Nanobody mutations against a Synergistales ribosome-associated heat shock protein

The target was the Synergistales ribosome-associated heat shock protein implicated in recycling of the 50S subunit.

Target sequence: MRLDKYLKLSCLVKRRSVAAEMIDAGAVRLNGRPVKPASDVSDGDIVSVAFPFRLVEARVISSDERALRRGEPAAEIVAERRLDPEKNPWDDQAESLQGGHK

Starting nanobody: DVQLVESGGGLVQAGGSLRLSCAASGFTRRPLIMYWGRQAPGKGREWVSGIAYSDGFTAYASSVKGRFTISRDNAKNTLYLQMNNLKPEDTALYYCARRDGNNPSDTYWGQGTQVTVSS

Here is the predicted structure of the unmutated complex.
Amino acid sequence: MRLDKYLKLSCLVKRRSVAAEMIDAGAVRLNGRPVKPASDVSDGDIVSVAFPFRLVEARVISSDERALRRGEPAAEIVAERRLDPEKNPWDDQAESLQGGHK
Amino acid sequence: DVQLVESGGGLVQAGGSLRLSCAASGFTRRPLIMYWGRQAPGKGREWVSGIAYSDGFTAYASSVKGRFTISRDNAKNTLYLQMNNLKPEDTALYYCARRDGNNPSDTYWGQGTQVTVSS
Repeated sequence: MRLDKYLKLSCLVKRRSVAAEMIDAGAVRLNGRPVKPASDVSDGDIVSVAFPFRLVEARVISSDERALRRGEPAAEIVAERRLDPEKNPWDDQAESLQGGHK
Repeated sequence: DVQLVESGGGLVQAGGSLRLSCAASGFTRRPLIMYWGRQAPGKGREWVSGIAYSDGFTAYASSVKGRFTISRDNAKNTLYLQMNNLKPEDTALYYCARRDGNNPSDTYWGQGTQVTVSS
């Protein structure tokens, strides 16, 4: 599934156009790597979303559109932390380590 | 030329209130966020309160939550910070910041306005 579509269908982002804008602005990573709106999402992937004042990380439970439209769970939140808007959101992303402090 | 101009700082007694303004001019795009930061003498900068322009979400540093209220007037391109129940530890240079993307290095800064809270 396209990443921008997944972000919308999982309700991590309310609108698909906002998801695409966030991805283009570098606010989304997939398994710790920069991505494009058309990047493919697979089950078990870690999607990291840097909202303006918080970072949310989710494990992909299902990337199957039919399953999601049937109401199957799309994501499990595995981390959420506050972001300082003066800092790069990815400086604290130590691949789920406890090293990022502020 | 883009510009952020803060105003409304001054000297106030503890327990008092101030309202800061940040007038934005020359920008051709909507921001991603705007926020207030502050820098006390001899300390590093810290963020105080911010607002996300996509959905109006507001955030506060724990030290100011419940006392400060951020707001905006989009018609005037102005950001506000209502500061109530001020404490001496709120004494700082308060600055307005604007960011159009998720990279902090792309931040526009105002010159700041001084807030001094006497005990």

All structures and effects on binding described here came from computational predictions, and none was measured.

The first trial was L32Y in CDR1, where the binder's Leu32 had no consistent contact with the target. Basically, it left predicted binding where it was, so the starting design stayed the parent. The tyrosine reached target Pro52 and the pose shifted, apparently for no net gain.

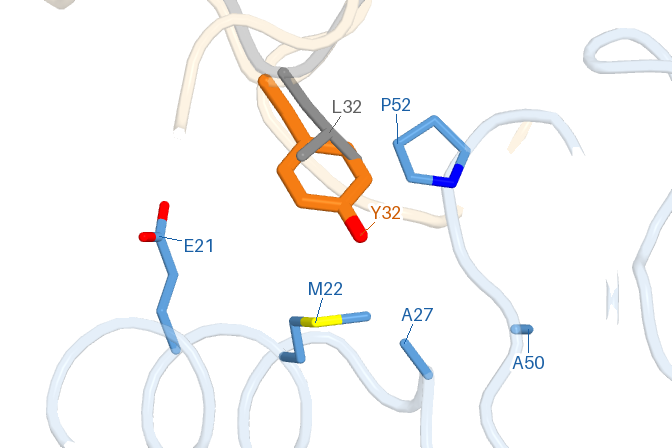
L32Y, with the old side chain gray, the new one orange, and target Glu21, Met22, Ala27, Ala50 and Pro52 blue. Only one of the repeated predictions is pictured each time, with dashes for its possible hydrogen bonds; the text counts only contacts that most of the models share.

Next came F57T in CDR2, replacing a ring that lay against target Phe53. For this binder, the mutation hindered predicted binding and was dropped. The variant could not be placed reliably, which suggested that the interface at this stage depended on that aromatic contact.

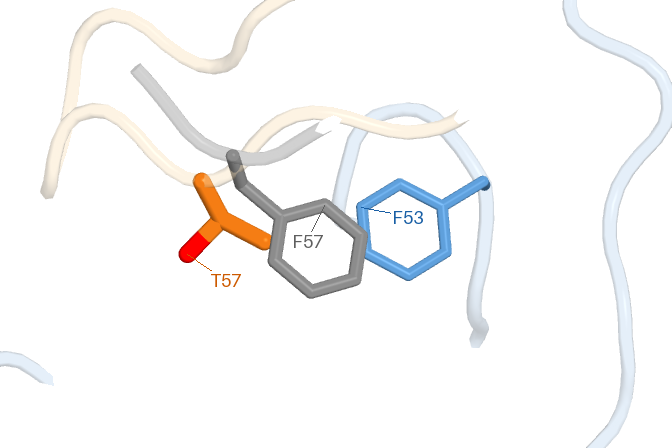
F57T beside target Phe53.

G50Y/P104M changed a CDR2 glycine that grazed target Phe53 and a CDR3 proline resting on target Glu86. Applied to the parent, the pair was predicted to disfavor binding. No dependable pose emerged. Crowding at position 50 or a looser CDR3 could have been responsible, but the trial did not separate them.

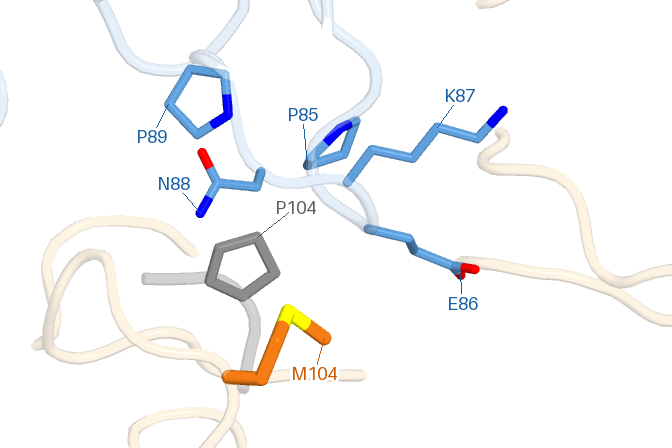
P104M laid onto the parent's pose, near target Pro85 through Pro89.

R99F/P104H altered two CDR3 residues: Arg99, which hydrogen-bonded to the backbone of target Pro85, and the same proline on target Glu86. The mutations compromised predicted affinity and left the pose uncertain. Phenylalanine's side chain cannot supply that hydrogen bond, though losing the proline may have mattered as much.

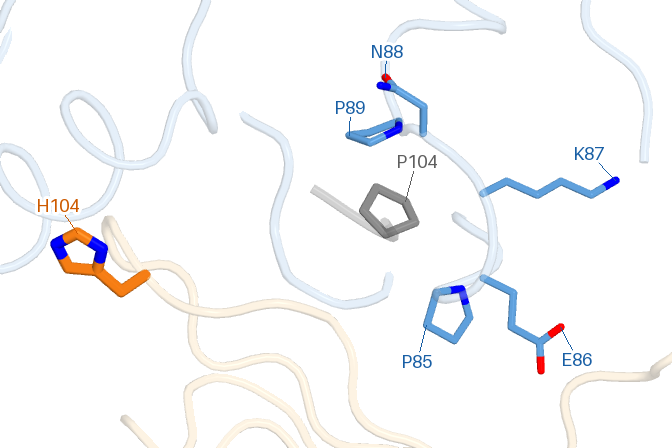
P104H overlaid on the parent's pose, with target Pro85 through Pro89.

I33Y replaced a CDR1 isoleucine nestled against target Pro52 and Phe53. In the modelled complex, this was an affinity-reducing change. There was no trustworthy pose to inspect, but a rigid, bulky ring may have fitted that patch poorly.

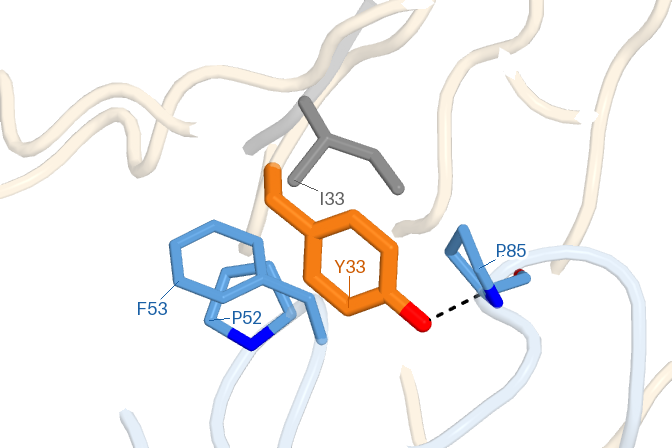
I33Y with target Pro52, Phe53 and Pro85.

Y35T/G50L shortened the binder's Tyr35, which leaned on target Pro85 and Glu86, and enlarged its Gly50 near target Phe53. The predicted effect on binding was unfavorable. With no clear placement, lost ring packing and added bulk were both possible causes.

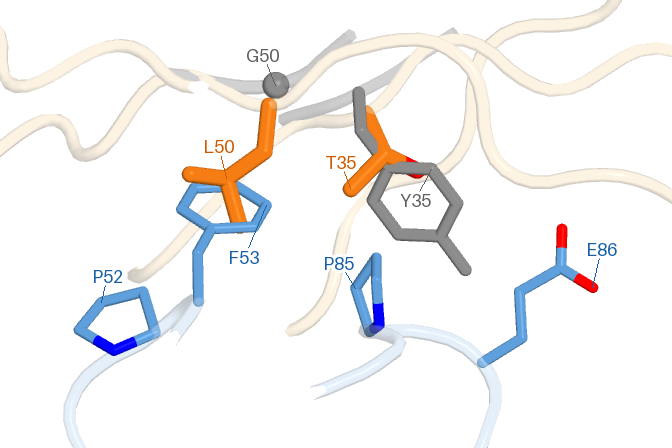
Y35T/G50L laid onto the parent's pose, with target Pro52, Phe53, Pro85 and Glu86.

A52Y put a ring in CDR2 where an alanine sat against target Pro52. Basically, it pushed predicted binding downward. The variant found no convincing pose, perhaps because this close approach left room for only a small side chain.

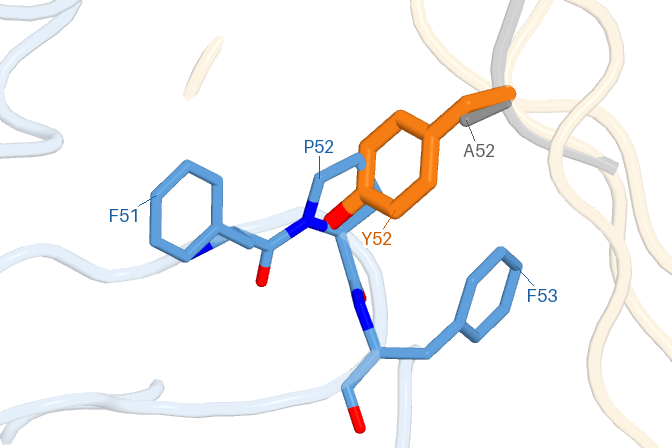
A52Y overlaid on the parent's pose, beside target Phe51, Pro52 and Phe53.

I33M, still on the starting design, returned to the isoleucine touching target Pro52 and Phe53. For this binder, it helped predicted binding, and the variant became the parent. Methionine kept both contacts, and the binder's Tyr35 now reached target Phe53 too. A flexible, unbranched hydrophobic chain probably followed those two rings more easily than isoleucine or tyrosine could.

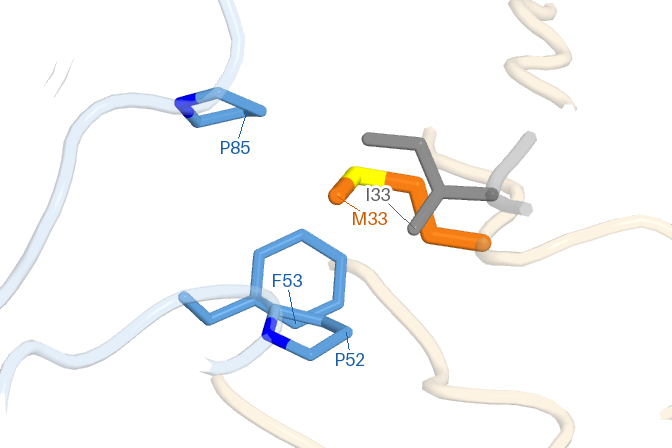
I33M with target Pro52, Phe53 and Pro85.

Y35L/F57P removed two binder aromatics. In the new parent, Tyr35 touched target Phe53, Pro85 and Glu86, while Phe57 lay against target Arg54. Applied to that parent, the pair strongly disfavored predicted binding. No reliable pose remained. Both rings were gone and proline may have distorted CDR2, so neither mutation could be blamed alone.

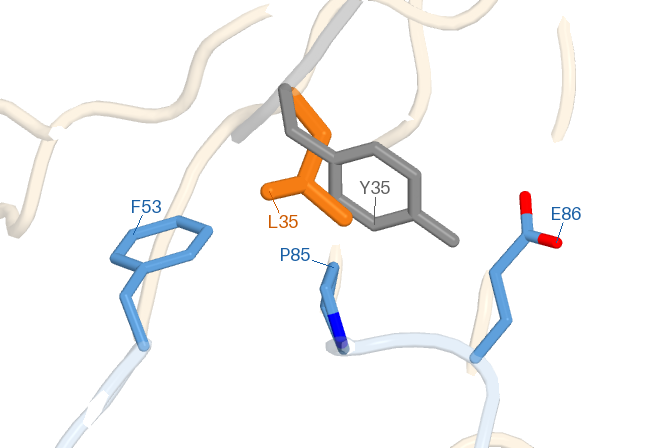
Y35L laid onto the parent's pose, near target Phe53, Pro85 and Glu86.

M33E exchanged the methionine on target Pro52 and Phe53 for an acid of similar length. The mutation severely compromised predicted affinity. The complex could not be modelled with confidence, plausibly because a carboxylate is costly to bury against nonpolar rings.

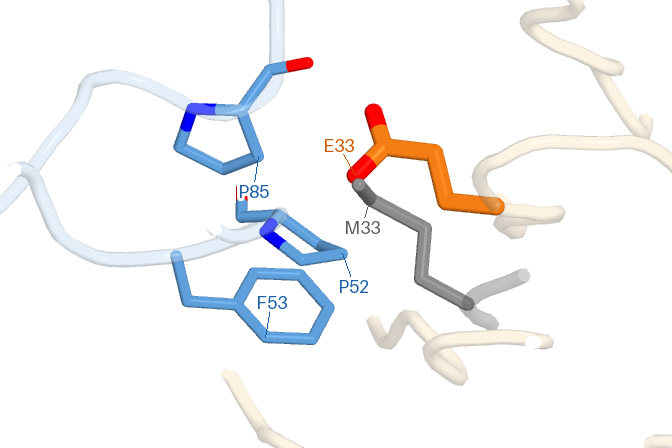
M33E with target Pro52, Phe53 and Pro85.

L32Y/N102A changed the binder's Leu32, which by now touched target Pro52, and its CDR3 Asn102, which rested on target Ala27. In the modelled complex, this was a strongly affinity-enhancing change, and both mutations joined I33M in the parent. The pose shifted. Tyr32 lay against target Ala27 and Pro52 and hydrogen-bonded to the backbone of target Ala50 and Phe51. The binder's Ala102 made a main-chain hydrogen bond with the backbone of target Ala25 and touched target Ala27 and Pro89.

Elsewhere on the binder, Arg30 gained a salt bridge to target Glu21, Met33 reached target Pro85, and Trp47 met target Glu86. Its Tyr35 left target Phe53 and Pro85, and its Tyr60 lost a backbone hydrogen bond to target Arg82. The smaller alanine may have allowed an approach that brought the tyrosine hydroxyl within bonding range. Still, L32Y had been neutral on the starting design and N102A was never tried alone, so the credit belonged to the pair.

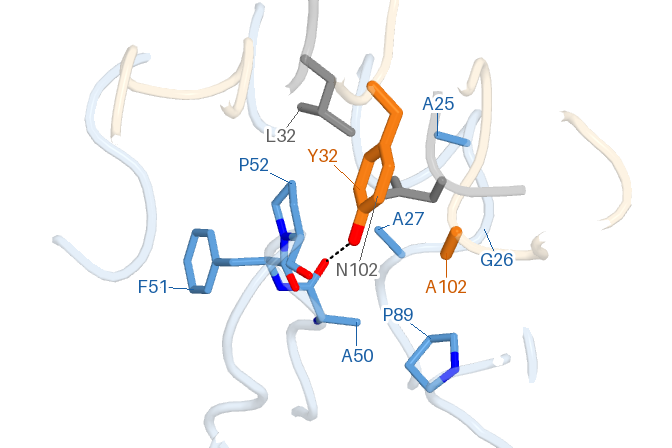
L32Y/N102A among target Ala25, Ala27, Ala50, Phe51, Pro52 and Pro89.

Y35H changed the CDR1 tyrosine that now only brushed target Glu86. The prediction showed essentially no effect on binding, and the parent kept tyrosine. Histidine made no lasting target contact, consistent with this position having become peripheral in the shifted pose.

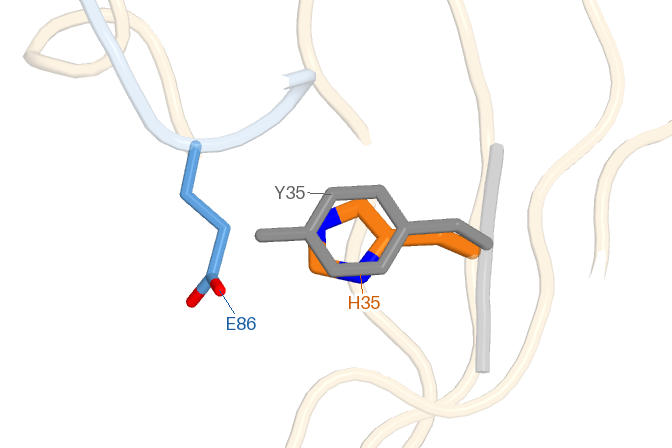
Y35H near target Glu86.

P104N replaced the CDR3 proline, now lying along target Glu86, Lys87 and Asn88. Basically, it pushed predicted binding sharply downward. Asparagine hydrogen-bonded to the backbone of target Glu86 and still touched the other two. Some contacts appeared elsewhere, while binder Ala102 lost target Pro89 and binder Ser54 lost target Met22. The contacts did not readily explain so large a drop, but proline may have been holding the loop in shape.

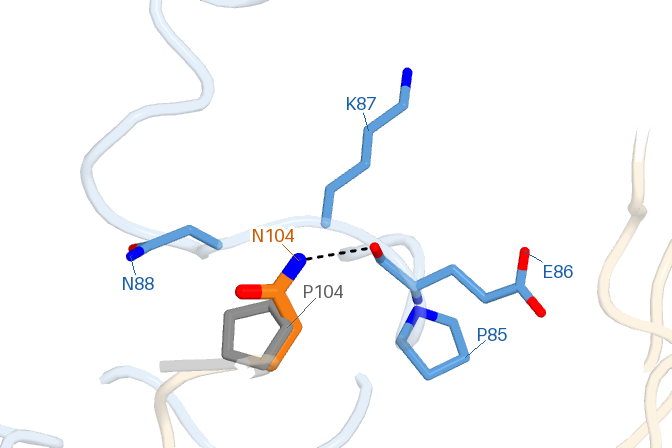
P104N with target Pro85, Glu86, Lys87 and Asn88.

A52W enlarged the CDR2 alanine, which now met target Pro52 and Phe53. For this binder, it greatly hindered predicted binding. Tryptophan reached target Val18, Met22, Phe51 and Pro52, but the pose moved, and binder Tyr32 lost its contact with target Ala27 and its hydrogen bond to target Ala50. As with tyrosine here, bulk probably kept the binder from seating properly.

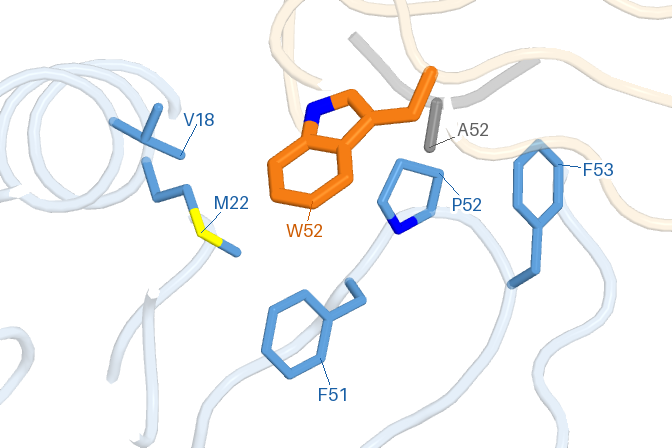
A52W among target Val18, Met22, Phe51, Pro52 and Phe53.

G101L added a side chain to a CDR3 glycine that skimmed target Ala25. Applied to the parent, it was predicted to be binding-neutral and was not kept. Leucine settled against target Ala25 and binder Asn103 met target Asn88, but this extra packing evidently added little.

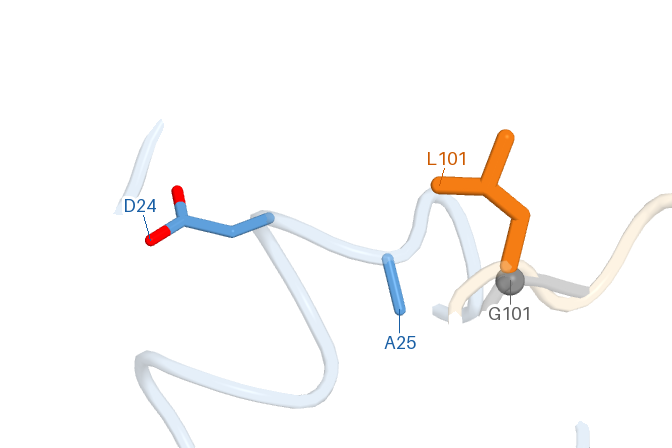
G101L beside target Asp24 and Ala25.

F57T was then tried on the current parent, whose Phe57 rested on target Phe53. The mutation boosted predicted affinity and was carried forward. Threonine only grazed that ring, and binder Ser54 lost its packing on target Met22, so the contacts did not explain the gain. The same mutation had hurt the starting design, and perhaps the newer CDR1 and CDR3 contacts had made Phe57 dispensable.

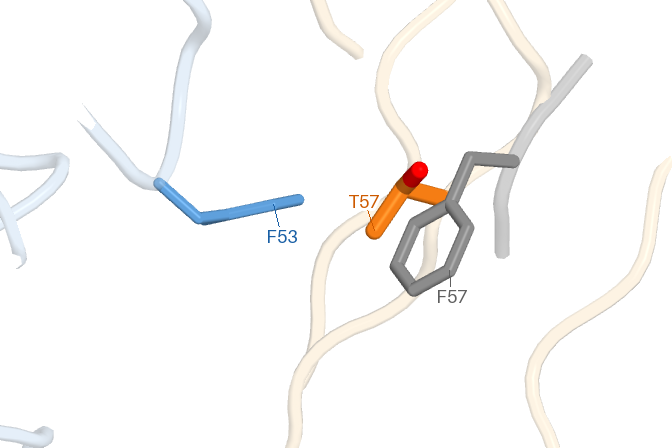
F57T next to target Phe53.

S54T added a methyl group to a CDR2 serine in faint contact with target Val18, Met22 and Phe51. In the modelled complex, it was an affinity-neutral change, and serine stayed. Threonine pressed against target Met22 and Pro52, and binder Thr57 against target Phe53, suggesting that packing here was not limiting.

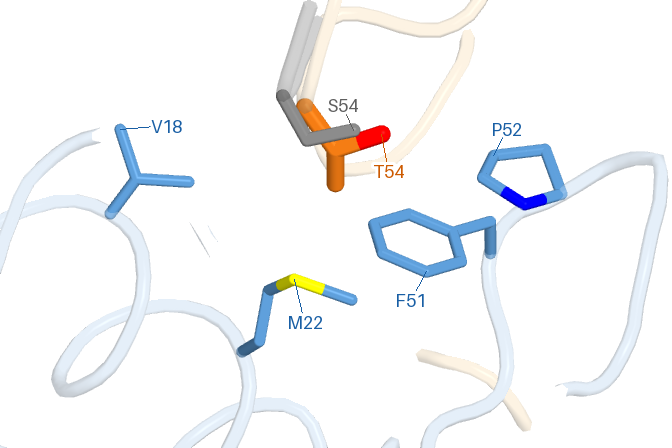
S54T with target Val18, Met22, Phe51 and Pro52.

The best design overall was L32Y/I33M/F57T/N102A, with a confidently modelled interface and far better predicted binding than the start.

Final sequence: DVQLVESGGGLVQAGGSLRLSCAASGFTRRPYMMYWGRQAPGKGREWVSGIAYSDGTTAYASSVKGRFTISRDNAKNTLYLQMNNLKPEDTALYYCARRDGANPSDTYWGQGTQVTVSS

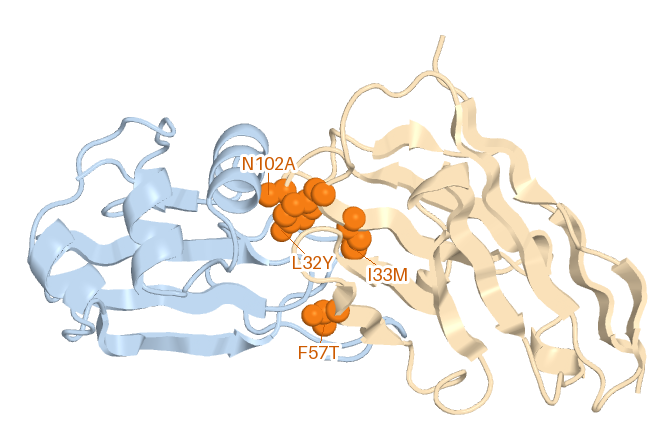
The whole final complex, with the target pale blue, the binder pale orange, and side chains that differ from the start as orange spheres.

The predictions favored a binder that covered the target's nonpolar Pro52 and Phe53, followed its loop from Pro85 to Pro89, and hydrogen-bonded to exposed backbone. In CDR1, that meant a flexible hydrophobic methionine at 33 and a tyrosine at 32 offering both a ring and a hydroxyl, the latter favored together with a small alanine at CDR3 position 102. The binder also did best with alanine at 52 and proline at 104. Its Arg30 and Arg99 supplied polar contacts, and its Trp47 and Ala59 helped cover target Phe53, though none of those four was tested alone.

The predictions argued against an acid or a bulky ring at binder position 33, large aromatics at 52, and replacing Pro104. Positions 35, 54 and 101 tolerated the single mutations tried in the later pose, without benefit. Threonine at 57 was favored only once the other three mutations were present, so the preferred side chain there depended on the rest of the interface.